A tryptophan on a helix, followed closely by a stretch rich in glycine and alanine, marks this site on a sensory transduction histidine kinase from Rhodopirellula maiorica. The starting design, an 88-residue minibinder, lays its second helix along that stretch.

Target sequence: MPLDDREFCEIIIDFVRRLDPQIAEMRRLVTASATNELIELAHWLKGAGGTVGYSEFTSPSSALVDAARSGSMTECEKCVDAIASIRQRLVVPVLE

Starting binder: NNPLSAVAAFAAGLLFRREAIDDFLNYSRSQLRKGTIADDDLLLAGKTFRAYARSQGLTVAELKEDPDFKEVLDAAEELEARIERENQ

This is the structural model for those sequences.
């Protein structure tokens, strides 16, 4: 069953509005070497982003989990940089 | 199919993939149980899972038959109700 276009657009827009502070938080967590909190945000991005159809986030989010588990903040930073690059290229729907 | 466009994903039928819904639900439950879920994340989860129920031809009550969805949806509803009271 198709869903209402406006409802989906609102969910996507809410996701993108949340994404910007979450990326900022990922950067702070890398600086703080906060491994568990980085893994939590990576899971949020994988789940929420994938749900609204932004599948480009899945690979760098999974890589961020792996990097954080290995303790490599250098690799975590690369993953966050990739996530930020995707954010800058997202196509975000516009409500009337 | 442009993975940078949610509208293109909608047109291609790529929204609400099972794996992503499960990931978001697991994240939301985990944060809720630890007391660390941000209000904006819980509100987004509530909107998302209600839309998911409709996409599956289910009422919210039917989706809540799954206790994992019920836990997150009940919490989102309580937060929404609190926000509504504060706006009065």
């Amino acid at each position: 069953m198709p869903l209402d276009d406006r409802e989906f657009c609102e969910i996507i827009i809410d996701f993108v509005r949340r994404l910007d502070p979450q990326i900022a938080e990922m950067r702070r967590l890398v600086t703080a070497s906060a491994t568990n909190e980085l893994i939590e945000l990576a899971h949020w991005l994988k789940g929420a982003g994938g749900t609204v159809g932004y599948s480009e986030f899945t690979s760098p989010s999974s890589a961020l989990v792996d990097a954080a588990r290995s303790g490599s903040m250098t690799e975590c930073e690369k993953c966050v940089d990739a996530i930020a690059s995707i954010r800058q290229r997202l196509v975000v729907p516009v409500l009337e | 199919n442009n993975p940078l466009s949610a509208v293109a994903a909608f047109a291609a039928g790529l929204l609400f993939r099972r794996e992503a819904i499960d990931d978001f639900l697991n994240y939301s439950r985990s944060q809720l149980r630890k007391g660390t879920i941000a209000d904006d994340d819980l509100l987004l989860a509530g909107k998302t899972f209600r839309a998911y129920a409709r996409s599956q031809g289910l009422t919210v009550a039917e989706l809540k038959e799954d206790p994992d969805f019920k836990e997150v949806l009940d919490a989102a509803e309580e937060l929404e109700a609190r926000i509504e009271r504060e706006n009065q």

Every structure and effect described here is computed by modelling the interface, and none is measured. Substituted residues always belong to the binder, and the residues they touch belong to the target.

## Candidate 1

In A6L+F16P+F24I+A51R, Ala6 starts against the target's Ile12 and Tyr54, Phe16 shares a backbone hydrogen bond with Thr51, Phe24 covers Gly47 and Ala48, and Ala51 grazes Ile11. Predicted affinity stays level. The binder shifts, Pro16 lets go, and Arg51 reaches the target's Phe8. Gains and losses may cancel, and nothing is carried forward.

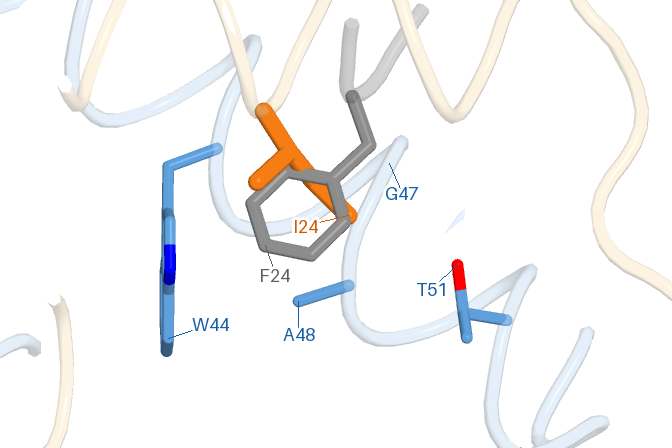
F24I beside the target's Gly47, Ala48 and Thr51, with the old side chain gray, the new one orange and target residues blue. In every panel, a dashed line is a polar contact in that particular model; the text goes by what most predictions agree on, which may be fewer bonds.

## Candidate 2

F10Y+A20K+D23S+R54M replaces Phe10 on the target's Phe8, Ala20 on Gly50 and Thr51, Asp23 on Lys46, and Arg54, salt-bridged to Glu7. The set is predicted to disfavor binding. Lys20 gains a hydrogen bond to Thr58, which apparently cannot make up for weakened contacts at the other three positions.

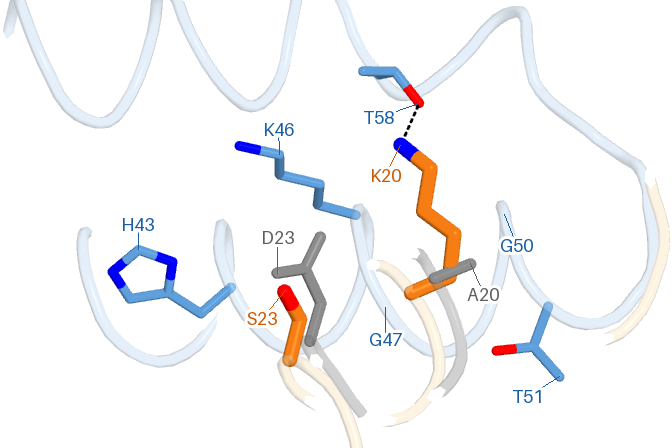
A20K+D23S near the target's Lys46, Gly50, Thr51 and Thr58.

## Candidate 3

S5M+A51L changes Ser5, resting on the target's Val91, and the barely engaged Ala51. The predicted result is a loss. Leu51 packs against the target's Leu3, Glu7, Phe8 and Ile11, but Met5 finds no steady partner and the binder's Leu4 loses its packing. The loosened N-terminal loop may outweigh the local gain.

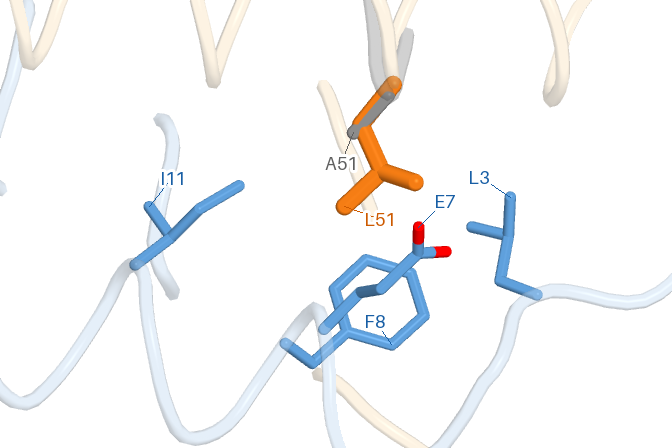
A51L among the target's Leu3, Glu7, Phe8 and Ile11.

## Candidate 4

F10L+R17P+Y27W+Q31M alters Phe10 on the target's Phe8, Arg17 grazing Gly50, Tyr27 against Glu40, His43 and Trp44, and Gln31 grazing Glu40. The binder is modelled as tighter, and becomes the best design so far.

Trp27 keeps His43 and Trp44 and hydrogen-bonds to the Glu40 backbone, as its ring NH allows. Pro17 settles on Gly50 and Met31 on Glu40, while Leu10 barely reaches the target. Better packing plausibly helps, though no substitution is isolated.

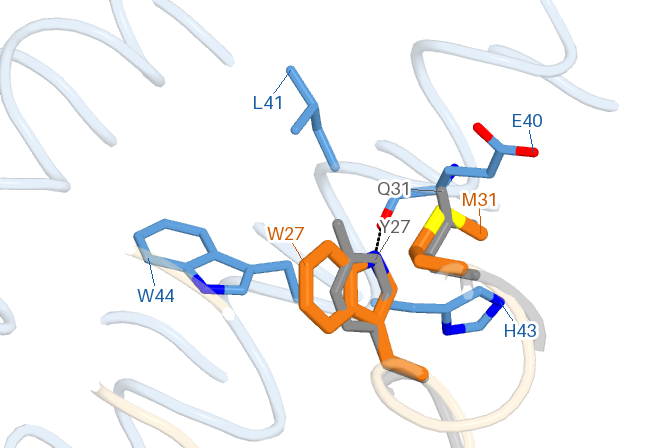
Y27W+Q31M beside the target's Glu40, His43 and Trp44.

## Candidate 5

A6I+L15E+A20Y+D41T involves Ala6 grazing the target's Ile12, Leu15 on Phe8, Ala20 on Gly50 and Thr51, and Asp41, salt-bridged to Arg18. Predicted affinity falls sharply. The binder moves, losing that salt bridge and the backbone bond from its Phe16 to the target's Thr51. Glu15 detaches, perhaps because a charge suits the nonpolar Phe8 poorly.

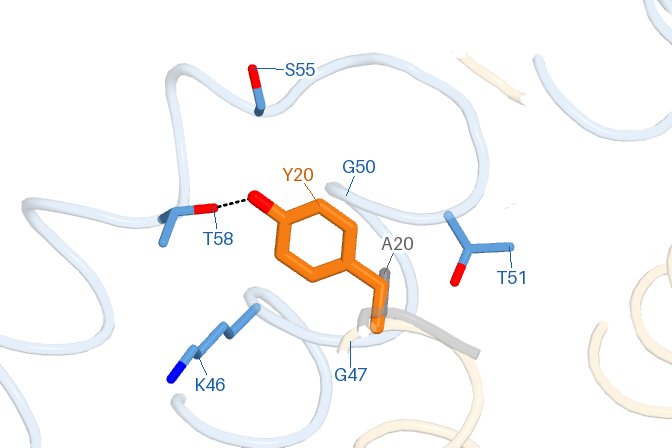
A20Y near the target's Gly50, Thr51, Ser55 and Thr58.

## Candidate 6

N2P+A20D changes Asn2, which brushes the target's Glu56 and Arg89, and Ala20 again. Applied to the best design so far, the pair is predicted to be neutral. Pro2 and the binder's Leu4 form backbone bonds with the target's Arg89, and Asp20 forms one with Thr51. The contacts do not explain the lack of gain, and neither substitution is kept.

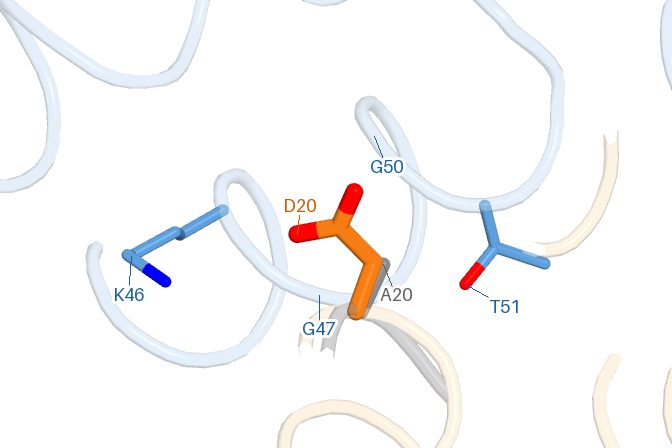
A20D beside the target's Gly50 and Thr51.

## Candidate 7

P3G+F16Y+A20Y+D23P replaces the unengaged Pro3, Phe16 on the target's Leu3, Phe8 and Thr51, Ala20 on Gly50 and Thr51, and Asp23 grazing Lys46. The binding prediction is a loss. Tyr20 reaches Thr58, but the binder shifts and Tyr16 gives up Leu3 and the backbone bond to Thr51. Proline at 23 could also strain helix 2.

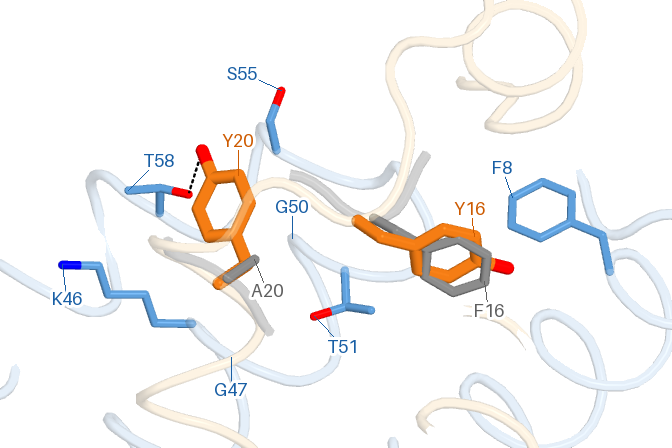
A20Y+F16Y near the target's Phe8, Gly50, Thr51 and Thr58.

## Candidate 8

A6I+W27M+K34Y+K47W alters Ala6 near the target's Ile12, Trp27 on His43 and Trp44, and Lys34 and Lys47, salt-bridged to Glu40 and Asp14 respectively. The binder is expected to be far looser. No reliable placement emerges, so new contacts cannot be read. Removing a large ring and two charge pairs together may be too much.

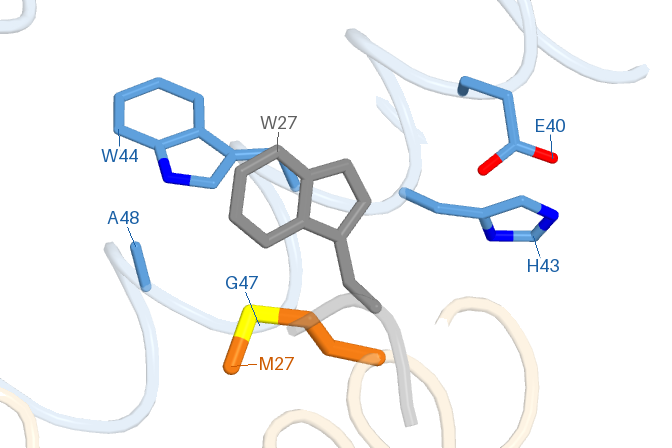
W27M with the target's Glu40, His43 and Trp44.

## Candidate 9

K47E+R54Y replaces Lys47 and Arg54, the partners of the target's Asp14 and Glu7. Predicted affinity drops. Glu47 still packs on Ile11 but puts a negative charge beside Asp14, and Tyr54 only brushes Met1. Repulsion and lost salt bridges are the likely causes.

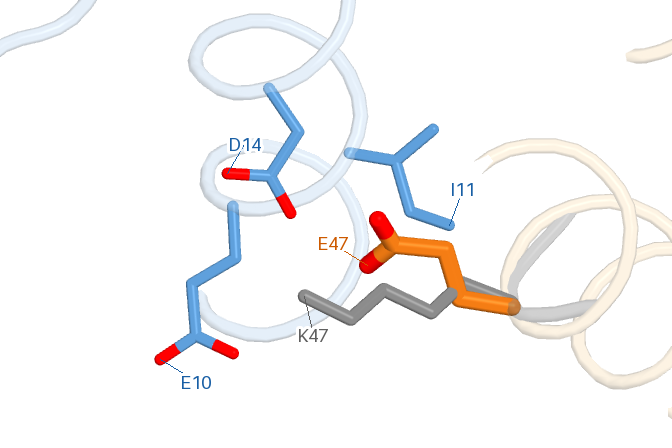
K47E near the target's Glu10, Ile11 and Asp14.

## Candidate 10

N2P+M31Q+D40E+T48M changes Asn2 near the target's Arg89, Met31 on Glu40, Asp40 on Arg18, and Thr48 grazing Ile11 and Thr51. The set is computed to be neutral for binding. Met48 packs against Ile11, Ala48 and Thr51, and Pro2 bonds to Arg89, but Gln31 and the binder's new Glu40 barely reach their partners. The trade seems even and is not kept.

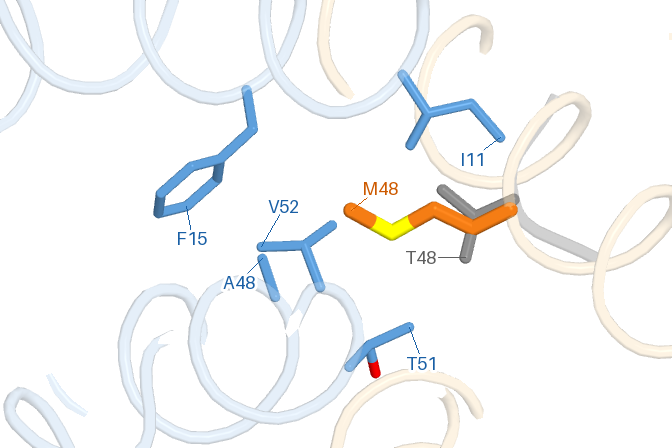
T48M among the target's Ile11, Ala48 and Thr51.

## Candidate 11

A6M+L10Y+L15F+A20V enlarges Ala6 near the target's Ile12, Leu10 near Asp5, Leu15 on Phe8, and Ala20 on Gly50 and Thr51. The prediction is a large loss. Tyr10 gains Phe8, but Phe15 detaches, the binder shifts, and its Phe16 loses the backbone bond to the target's Thr51. This region may have little room for so much added bulk.

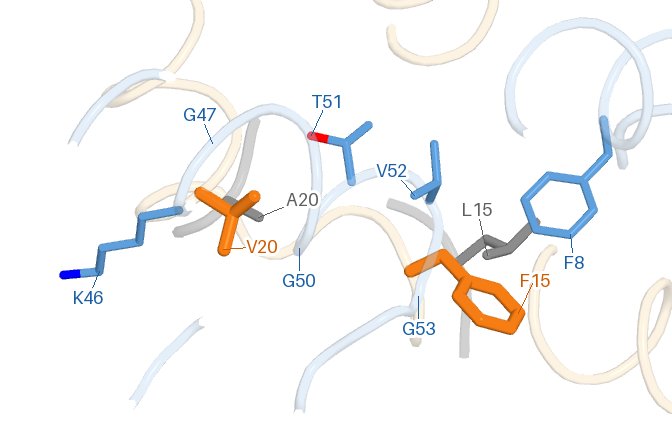
A20V+L15F near the target's Phe8, Gly50 and Thr51.

## Candidate 12

F24L+D40N+D41V+T48M replaces Phe24 on the target's Gly47, Ala48 and Thr51, Asp40 and Asp41 against Arg18, and the lightly engaged Thr48. The modelled binder is looser. Met48 packs widely, but Leu24 loses Thr51, and Val41 can make neither the salt bridge to Arg18 nor the hydrogen bond to Gln22. Leaving Arg18 without these acidic neighbors probably contributes.

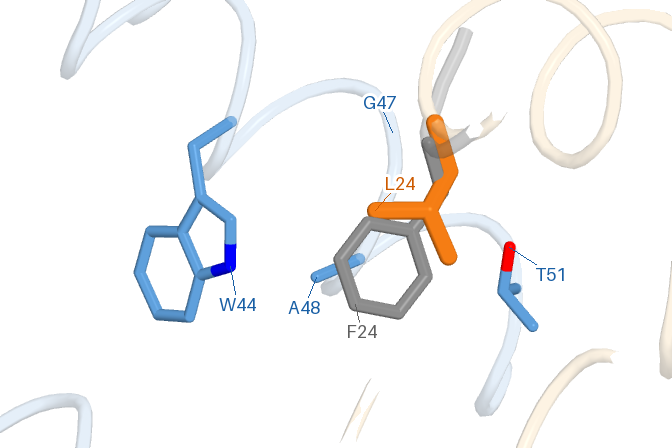
F24L beside the target's Gly47, Ala48 and Thr51.

## Candidate 13

F16Y+D23S+L44M+G57N alters Phe16 on the target's Leu3, Phe8 and Thr51, Asp23 grazing Lys46, Leu44 on Asp14 and Phe15, and the unengaged Gly57. Predicted affinity declines. Tyr16 keeps its backbone bond but loses Leu3, while Met44 adds the target's Trp44. These modest changes do not clearly explain the result.

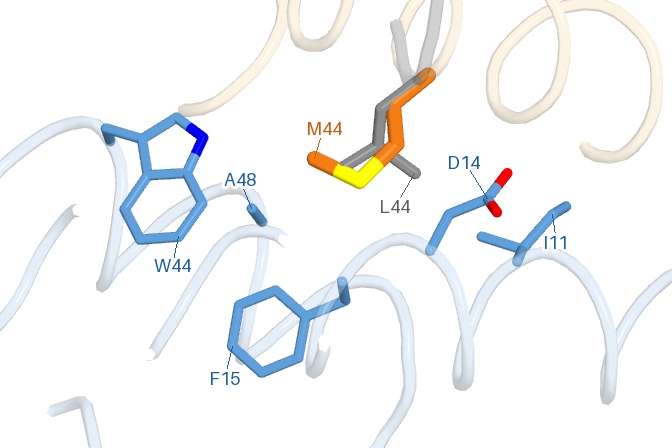
L44M near the target's Asp14, Phe15 and Trp44.

## Candidate 14

N2P+V7M+F24Y+R54K changes Asn2 near the target's Arg89, the unengaged Val7, Phe24 on Gly47, Ala48 and Thr51, and Arg54, paired with Glu7. The set is predicted to favor binding, and all four carry forward.

Met7 makes a new patch with the target's Asp5, Phe8 and Cys9. Tyr24 keeps a flat ring over the small residues, Lys54 keeps the salt bridge, and Pro2 bonds to Arg89. Since N2P has appeared in two neutral candidates, Met7 is a plausible, unproven source of the gain.

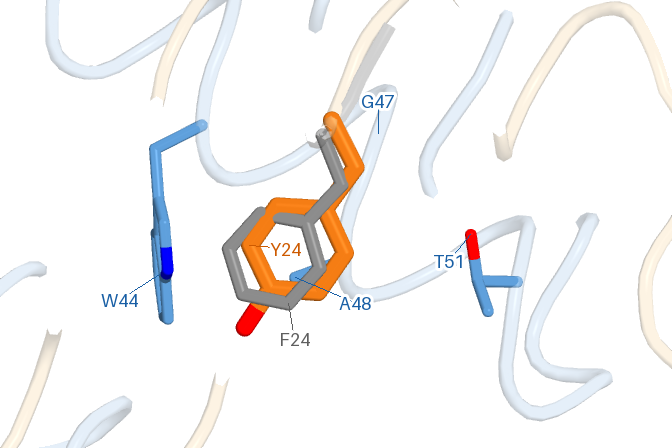
F24Y beside the target's Trp44, Gly47, Ala48 and Thr51.

## Candidate 15

F16G+I21V+L44I+K54L replaces Phe16 on the target's Leu3 and Thr51, Ile21 on Thr51, Leu44 on Asp14 and Phe15, and Lys54 on Glu7. The predicted result is no change, and the set is dropped. Gly16 keeps the backbone bond to Thr51 and Val21 adds another, while Leu54 trades its salt bridge for packing on Leu3. Both the ring at 16 and the charge at 54 therefore look replaceable here.

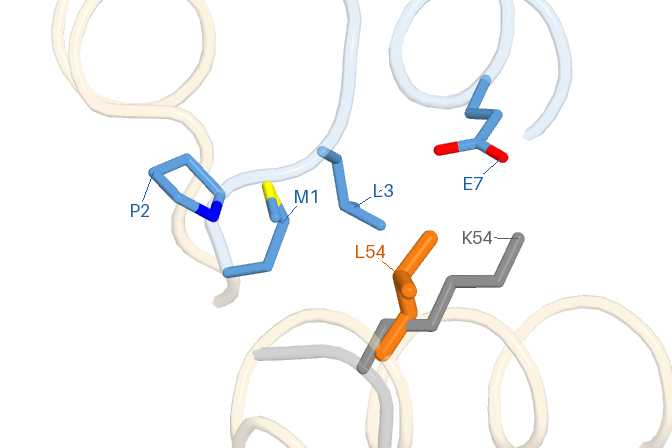
K54L near the target's Leu3 and Glu7.

## Candidate 16

E19D+K54R changes Glu19, which has no steady partner, and Lys54, paired with the target's Glu7. The binder is expected to be on par with the best design so far, which stands. Asp19 remains free and Arg54 keeps the salt bridge, suggesting that either positive side chain serves.

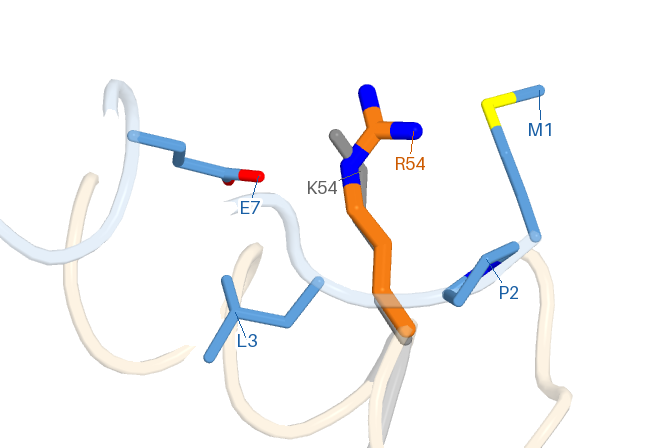
K54R near the target's Met1 and Glu7.

## Candidate 17

Y24T+K54W replaces Tyr24 over the target's Gly47, Ala48 and Thr51, and Lys54 on Glu7. Predicted affinity falls steeply. Thr24 hydrogen-bonds to the Gly47 backbone but leaves Ala48 and Thr51, and Trp54 barely reaches Met1. Because candidate 15 tolerates losing the salt bridge, lost coverage at 24 or bulk at 54 is the likelier cause.

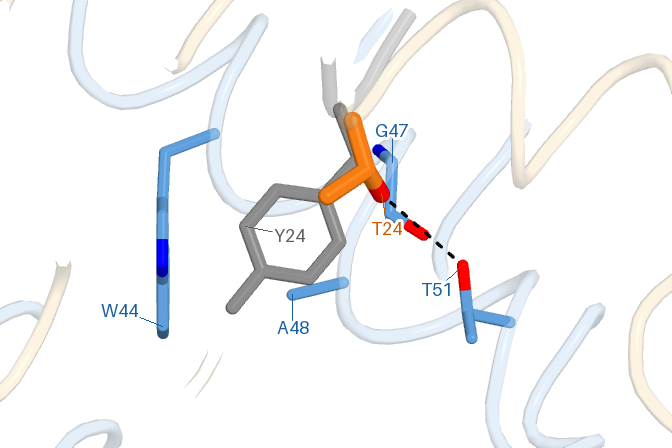
Y24T beside the target's Gly47, Ala48 and Thr51.

## Candidate 18

L15A+I21V trims Leu15, on the target's Phe8 and Val52, and Ile21, on Thr51. The pair is predicted to favor binding and is kept. Ala15 retains Phe8, and Val21 adds a backbone bond to Thr51. The binder's Leu10, Phe16 and Lys47 gain packing on the target's Leu3, Phe8 and Ile11 respectively. Smaller side chains may let their neighbors sit closer.

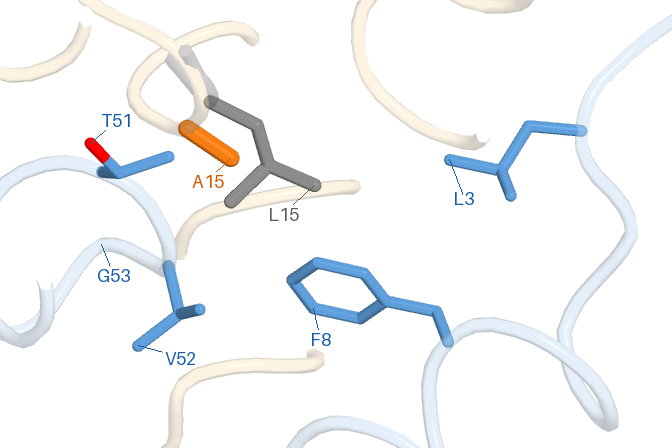
L15A near the target's Leu3, Phe8 and Val52.

## What the predictions favor

Candidate 18 is the best overall, with a confidently modelled interface and predicted binding far better than the start. It carries N2P+V7M+F10L+L15A+R17P+I21V+F24Y+Y27W+Q31M+R54K.

Final binder: NPPLSAMAALAAGLAFPREAVDDYLNWSRSMLRKGTIADDDLLLAGKTFRAYAKSQGLTVAELKEDPDFKEVLDAAEELEARIERENQ

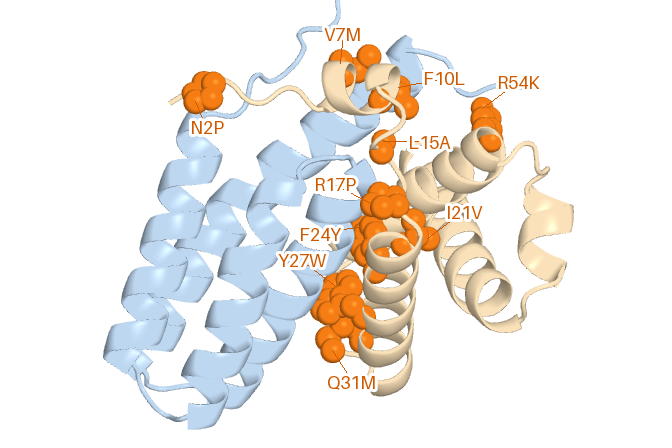
The final complex, with the target pale blue, the binder pale orange and side chains that differ from the start as orange spheres.

The predictions favor a close fit around the target's Thr51, with backbone bonds from binder positions 16, 20 and 21, alanine at 20 and valine at 21. They favor aromatic rings on helix 2: Tyr24 over the target's Gly47 and Ala48, and Trp27 against its His43 and Trp44. Nonpolar binder residues at 6, 7, 10, 15 and 16 surround the target's Phe8, while the binder's Pro2 and Leu4 hold the target's Arg89 through backbone bonds.

At the edges, the favored design pairs binder Lys34 with target Glu40, Asp41 with Arg18, Lys47 with Asp14 and, less critically, Lys54 with Glu7.

Although the substitutions are tested only in groups, the predictions argue against a charge or ring at binder position 15, bulk at 20, tyrosine at 16, threonine at 24, an aromatic at 54, and an acid facing the target's Asp14.